# Mutating a minibinder against a Lactobacillus SMI1/KNR4 protein

Our target is an SMI1/KNR4 family protein from Lactobacillus. Its site combines strands rich in aromatic residues and glycine with helices from both ends of the chain.

Here is the target: MDNIIDNINLISKKCSVDVPIFGFGGVYYCKFKLNPPVAENKINRLSGISVPNDLIEFWIQANGAELFIDSFQGIELGGARCRIYTIEYVLNQLVKTPNYLPILWLRDEGEMGINLDRYNQKQSYLTYPGIEEQYFDFSFKQWLETYLACNGNPFWNLV

And here is our starting binder, 86 residues long: MSEEEREIDEVIDSLKEEFFKRYPDLSEGQREILERAFEIQKELMKLALGLPEEQRLAAIYGLKELAKRFLDVVDDSGIPTFYFLR

Predicted complex (target, then binder):
């Protein structure tokens, strides 16, 4: 997970500058926001829950994030294209759906999550956005690397 | 520098050269913004280097499709220049 956080910090000068990103019809400036690292005692609240290690490693570096926040002349326009949830939000959602771990929201696409039963059986576990029974053949880290490499575009929809 | 990193740099530089050939009359400011965007793209694409081959090829394909659609839209629509000046 260090490579992803280091890359975001490199391109955004530690989230301090707007970043020019290729998109449809031109170059768009985007902001990136990384929350402070999760406190170690909050990781202990995952005891007994089989959370993928790469997600835990993300929270250790950043307890949630907002990626590709469209910006125009320094002003944010709407929300982030991708919002990675905090550990607190995820733990609160597990009360309702103990076998499903929601992990992020994609603007215009929906929520992605982890099917914990499939993860424990070493099966594809990362859901398509808005679809709980269709799965990427990606880990969370691999998906995020691909998503960033494709400029925050829904690469699974490109034909 | 690894061979794979060099290949990413070369692909992005090739896309940049094609873009500037199609739009030779860009202002100095517009060209500078695009130069930064292409350098950012190199760094983002290097995240794909750790992926298994199938997933890495999907990322490269996605970048190529994005660049193609970007070039096609700009050619057809006469996109407002302020998208290049931000």
């Amino acid at each position: 997970m260090d490579n992803i956080i280091d890359n975001i910090n490199l391109i955004s000068k530690k989230c301090s500058v707007d970043v020019p990103i290729f998109g449809f019809g031109g170059v768009y400036y985007c902001k990136f926001k990384l929350n402070p690292p999760v406190a170690e005692n909050k990781i202990n609240r995952l005891s007994g829950i089989s959370v993928p290690n790469d997600l835990i490693e993300f929270w250790i570096q950043a307890n949630g994030a907002e990626l590709f926040i469209d910006s125009f002349q320094g002003i944010e326009l709407g929300g982030a294209r991708c919002r990675i949830y905090t550990i607190e939000y995820v733990l609160n959602q597990l009360v309702k759906t103990p076998n499903y771990l929601p992990i992020l929201w994609l603007r215009d696409e929906g929520e992605m999550g982890i099917n914990l039963d499939r993860y424990n059986q070493k099966q594809s576990y990362l859901t398509y956005p808005g679809i709980e029974e269709q799965y990427f053949d990606f880990s969370f880290k691999q998906w995020l690397e691909t998503y960033l490499a494709c400029n925050g575009n829904p690469f699974w929809n490109l034909v | 520098m690894s061979e794979e990193e060099r290949e990413i740099d070369e692909v992005i530089d090739s896309l940049k050269e094609e873009f500037f050939k199609r739009y030779p009359d860009l202002s100095e400011g517009q060209r500078e913004i695009l130069e930064r965007a292409f350098e950012i793209q190199k760094e983002l694409m290097k995240l794909a280097l750790g992926l298994p081959e199938e997933q890495r090829l999907a990322a490269i394909y996605g970048l190529k499709e994005l660049a193609k659609r970007f070039l096609d839209v700009v050619d057809d629509s006469g996109i407002p220049t302020f998208y290049f000046l931000r």

Every structure and binding effect I describe is computed, and none is measured in a laboratory. Mutations are always in the binder.

## Trial 1: A37->Y

We begin in the binder's second helix, where A37 nestles against target P20, F22 and V27. With A37->Y, binding is expected to fall far below that of the starting design. No reliable bound arrangement emerges, probably because a tyrosine ring cannot fit here.

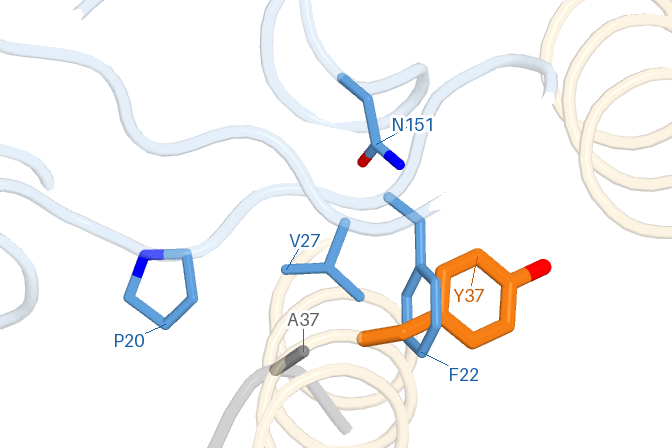
A37->Y is overlaid on the earlier pose, with the old side chain gray, the new one orange, and target P20, F22 and V27 blue. Each close-up shows one of several predicted models, with close polar atoms joined by dashes; the description keeps to bonds found in a majority of the models.

## Trial 2: A48->E and A59->M

Binder A48, in helix 2, grazes target A149, while binder A59, in helix 3, grazes target T146, A149 and C150. Predicted affinity after both mutations stands far below the start's. The binder's placement becomes uncertain; either larger side chain might crowd the target helix.

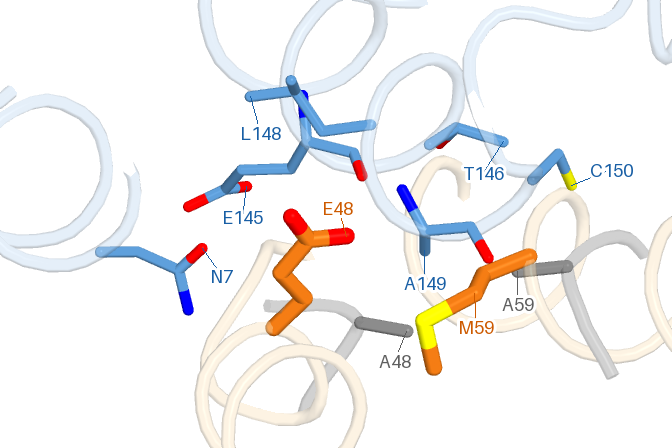
A48->E and A59->M are overlaid on the earlier pose near target T146, A149 and C150.

## Trial 3: A37->V and R69->F

Now we change A37, against target P20, F22 and V27, together with helix 3's R69, against target F24. The modelled interaction suffers badly, leaving no dependable pose. Crowding at position 37 would fit the tyrosine result, but we cannot separate these mutations.

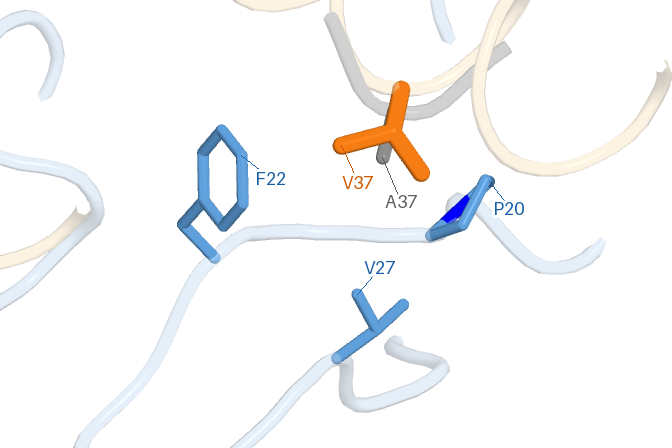
A37->V appears with target P20, F22 and V27.

## Trial 4: P52->L

Binder P52, in the loop between helices 2 and 3, brushes target Q142. Engineered into the starting design, P52->L is predicted to loosen binding greatly. The pose is unresolved, which so faint a contact doesn't explain. Perhaps proline's rigidity shapes the turn.

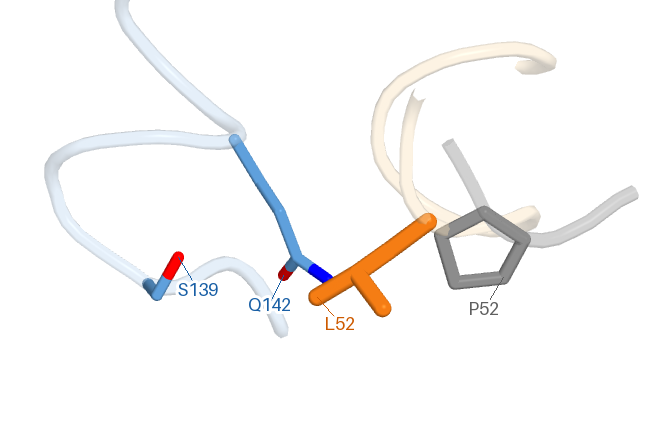
P52->L is overlaid on the earlier pose beside target S139 and Q142.

## Trial 5: I40->V and L47->Y

In helix 2, I40 rests on target I11, V19 and P20, and binder L47 on target N3, I4, N7, E145 and L148. Once both are mutated, binding is expected to decrease sharply. No convincing complex forms; valine may leave a gap, or tyrosine may clash.

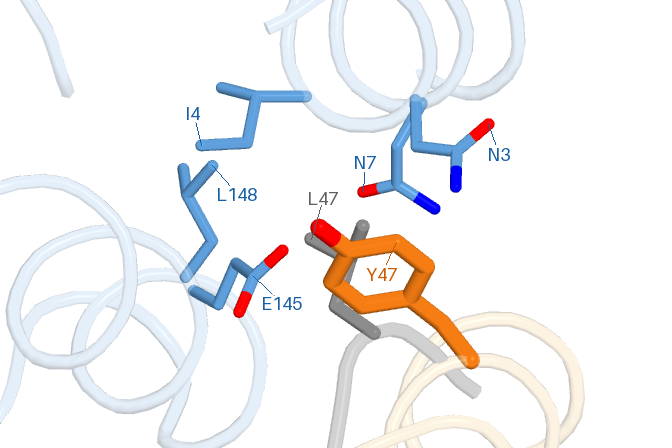
L47->Y is shown among target N3, I4, N7, E145 and L148.

## Trial 6: F38->V

F38, also in helix 2, leans on target F22. Predicted affinity after F38->V stands above the start's, making this the best design so far. Valine keeps that contact, and binder M45 now meets target A149. The smaller side chain may let the helix settle differently.

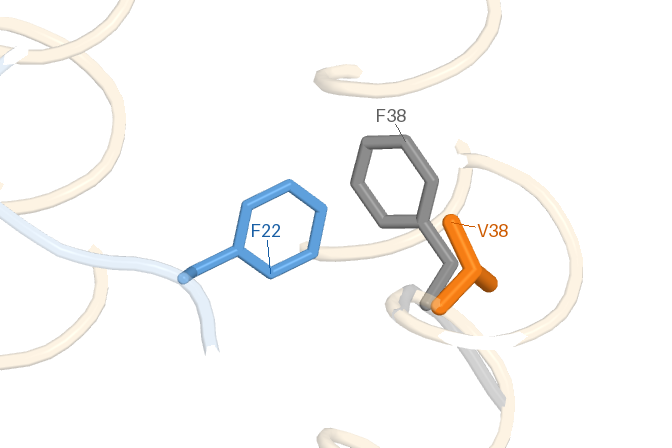
F38->V is shown beside target F22.

## Trial 7: I40->L

Next, I40, against target I11, V19 and P20, becomes its isomer leucine. The predicted interaction suffers severely, and the binder has no clear placement. Since size and greasiness hardly change, the branching probably matters.

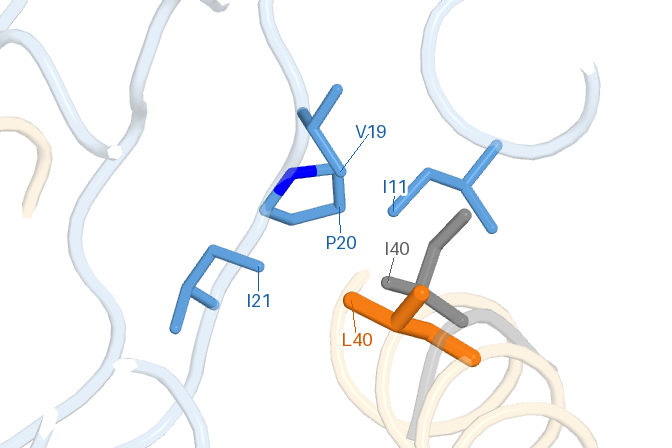
I40->L appears with target I11, V19, P20 and I21.

## Trial 8: A58->I

A58, in helix 3, makes no consistent contact with the target. Engineered into the best design so far, A58->I tightens predicted binding, and we keep it. Isoleucine reaches target F138 and F155, plausibly burying aromatic surface beyond alanine's reach. Binder Y61 also gains target V159, while binder L51 and L66 release target T146 and G23, respectively.

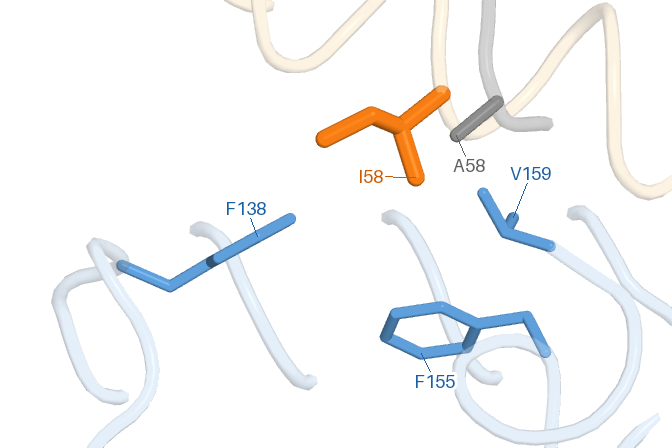
A58->I is shown with target F138, F155 and V159.

## Trial 9: L34->I

Back in helix 2, L34 touches target F22. With L34->I, binding is expected to stay about level with the best design so far, so leucine stays. Isoleucine touches the same ring, suggesting either shape serves, although binder L15 and T81 lose their contacts with target F22 and G25.

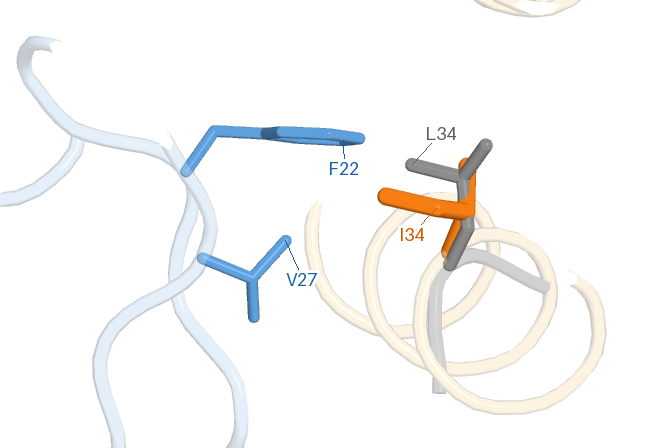
L34->I appears beside target F22 and V27.

## Trial 10: I40->W and A59->T

Here we mutate I40, on target I11, V19 and P20, along with binder A59, which skims target T146 and C150. Computed affinity afterward stands far below that of the best design so far. No trustworthy pose remains. Tryptophan's bulk is a likely cause, though threonine may contribute.

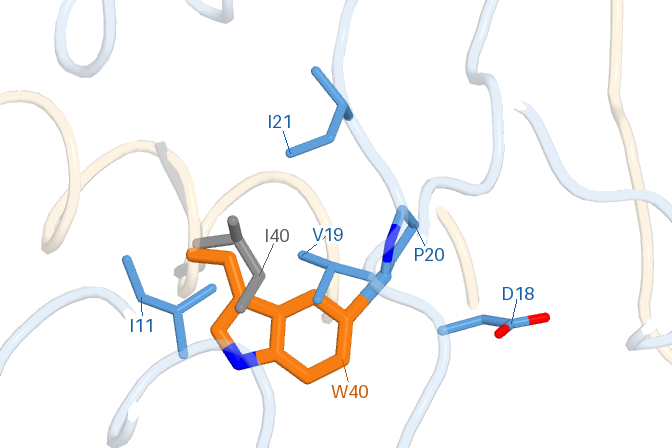
I40->W is shown near target I11, V19 and P20.

## Trial 11: L47->A

Binder L47 spans two target helices, touching N3, I4 and N7 on one and E145 and L148 on the other. With alanine there, the modelled interaction suffers greatly. The docking becomes uncertain, presumably because a methyl group cannot bridge those helices.

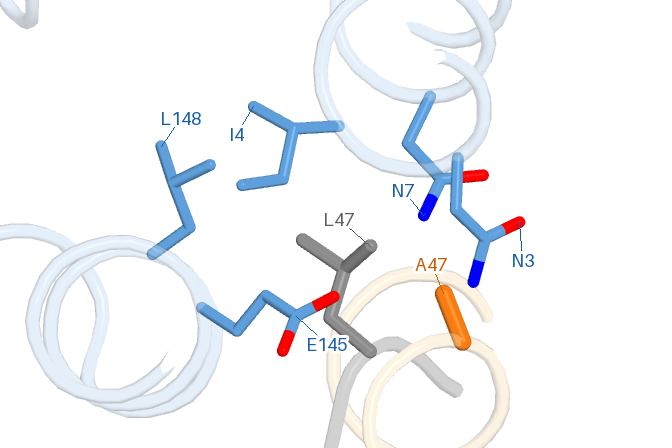
L47->A appears among target N3, I4, N7, E145 and L148.

## Trial 12: I40->L

We revisit I40, against target I11, V19 and P20, now with binder I58 present. In this background, I40->L is predicted to loosen binding greatly. This time we have a pose to read: leucine retains target I11 and P20 but misses V19, while binder L66 gains target N153. That supports the idea that isoleucine's shape fits the strand better.

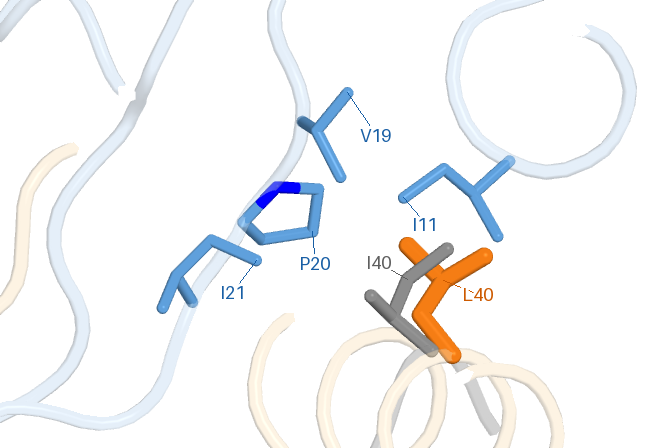
I40->L is drawn with target I11, V19, P20 and I21.

## Trial 13: V38->F and Q55->L

Binder V38 touches target F22, and helix 3's Q55 touches target F138 while hydrogen bonding to the backbone of target D137. Once both are mutated, binding is expected to increase over the best design so far, and both carry forward.

The restored F38 still meets target F22, and binder L55 keeps target F138 without the hydrogen bond. Binder R36 bonds to target D18's backbone, and binder L51 and L66 regain target T146 and G23. Binder L15 and Q41 leave target F22, with Q41 also losing its bond to target A149's backbone. Leucine may suit an aromatic neighbor better than glutamine does, but neither mutation is tested alone here.

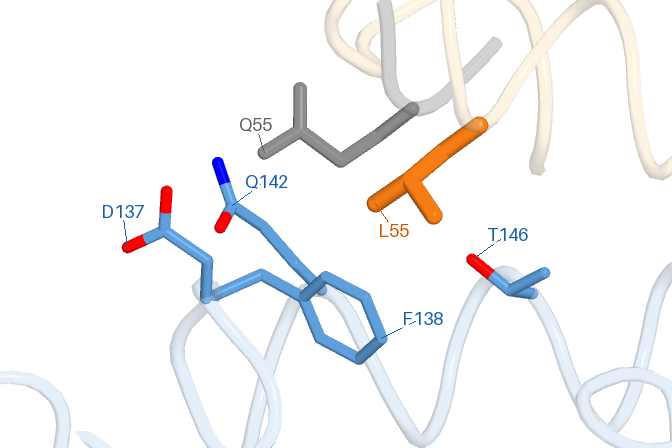
Q55->L appears with target D137, F138, Q142 and T146.

## Trial 14: L47->A

In this updated binder, L47 touches target N3, I4, N7 and L148. Predicted affinity after L47->A stands far below that of the best design so far. Alanine keeps target N7 and makes a backbone hydrogen bond to target N3, but loses the others. Binder P52 and F70 also release target Q142 and F22. Hydrogen bonds, including binder Q41's renewed one to target A149, apparently cannot replace the lost packing.

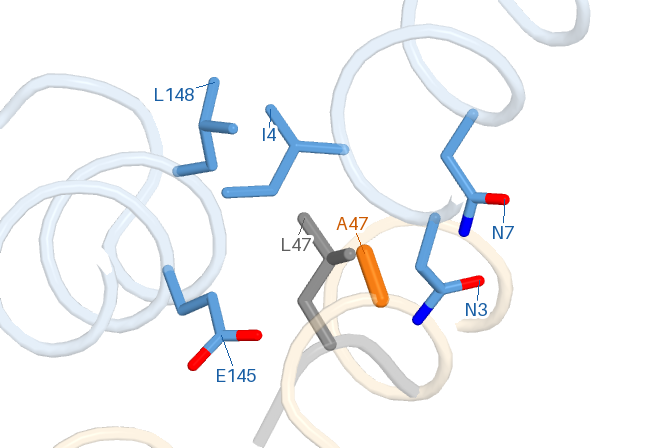
L47->A is drawn with target N3, I4, N7 and L148.

## Trial 15: R86->Y

At the tip of the binder's tail, R86 lies against target Y28 and F72. With tyrosine there, the predicted interaction is essentially unaffected, so arginine stays. Tyrosine meets target Y29 and pairs backbones with target Q73. Binder Y83 does likewise with target G25 and V27, and binder L85 with target V27. The tail may simply exchange comparable arrangements.

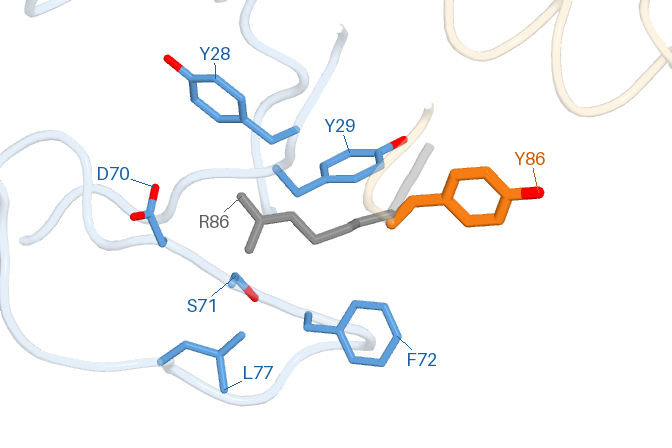
R86->Y appears near target Y28, Y29 and F72.

## Trial 16: L51->M and I58->V

The binder's loop residue L51 covers target Q142, E145 and T146, while binder I58 touches target F155. Engineered into the best design so far, these mutations are predicted to loosen binding sharply. Methionine loses target Q142, which binder L55 picks up, and valine holds no lasting contact. Binder L66 and F70 also shift their contacts. Shorter reach at position 58 would echo the alanine there, though methionine may share the blame.

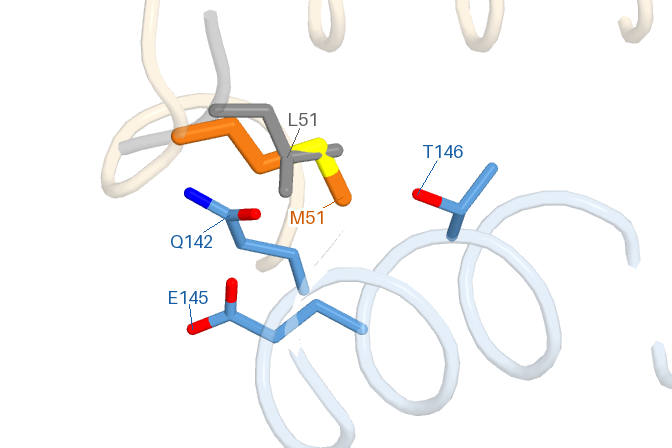
L51->M is shown with target Q142, E145 and T146.

## Trial 17: E43->A

E43, in helix 2, lies against target L10 and I11 and makes a backbone hydrogen bond to target N7. With E43->A, binding is expected to increase over the best design so far, and we keep it. The hydrogen bond survives, but the side chain contacts vanish, and binder L44 and F70 release target I11 and G26. Contacts don't explain the gain; perhaps it costs energy to hold a charge against hydrophobic residues.

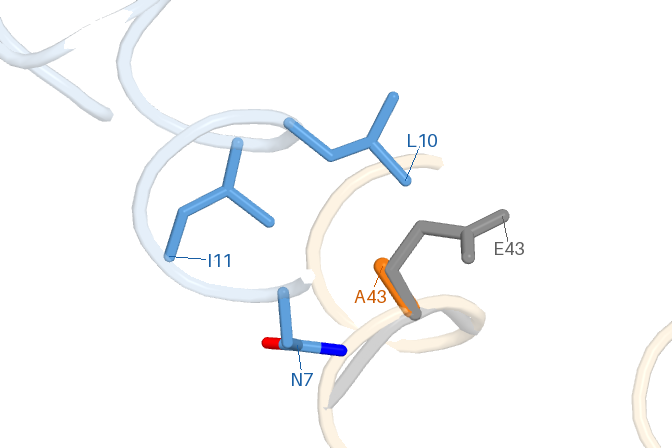
E43->A appears beside target N7, L10 and I11.

## Trial 18: I40->F

Now phenylalanine replaces I40, against target I11, V19 and P20. Predicted affinity afterward stands far below that of the best design so far. The binder finds no settled position, suggesting the ring fits this spot poorly.

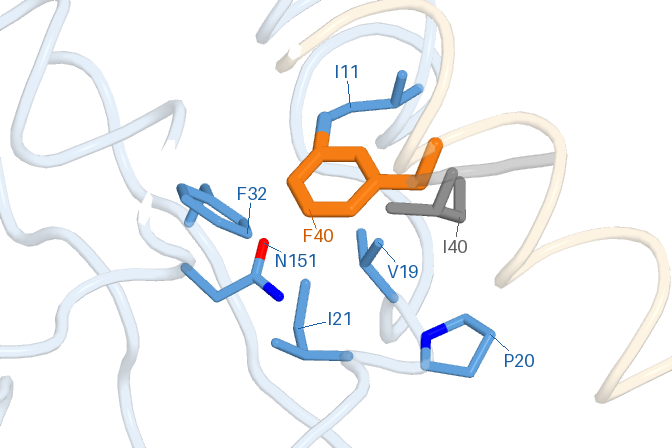
I40->F is shown among target I11, V19, P20 and F32.

## E43->A, Q55->L and A58->I together

The overall best comes from trial 17 and carries these three mutations, with position 38 back at phenylalanine. It is predicted to bind far better than the start, through a confidently modelled interface.

Here is its sequence: MSEEEREIDEVIDSLKEEFFKRYPDLSEGQREILERAFEIQKALMKLALGLPEELRLIAIYGLKELAKRFLDVVDDSGIPTFYFLR

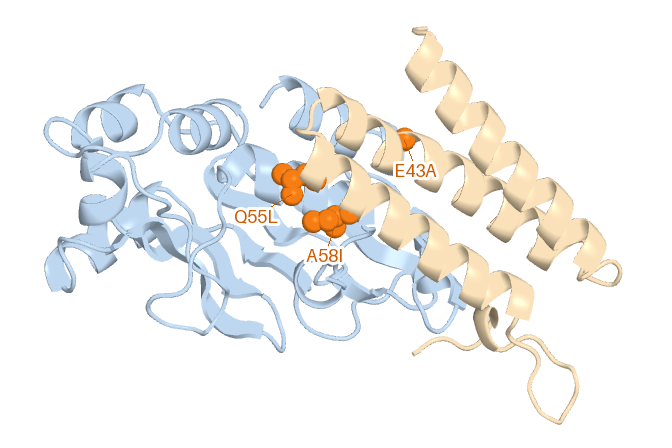
The whole complex shows the target pale blue, the binder pale orange, and the side chains changed by E43->A, Q55->L and A58->I as orange spheres.

So what does this target want? The predictions favor a closely fitted helix 2: a small A37 against the target's strands, isoleucine at 40 against target I11, V19 and P20, and leucine at 47 bridging the target's helices. They prefer alanine to glutamate at 43, and proline to leucine at 52. In helix 3 they favor isoleucine at 58, long enough to reach target F155, and, less certainly, leucine at 55 beside target F138.

Binder positions 34 and 38 accept more than one hydrophobic shape, and 86 tolerates tyrosine. The predictions argue against adding bulk at 37, reshaping 40 or shortening 47, and, from paired mutations only, against enlarging A48 or A59.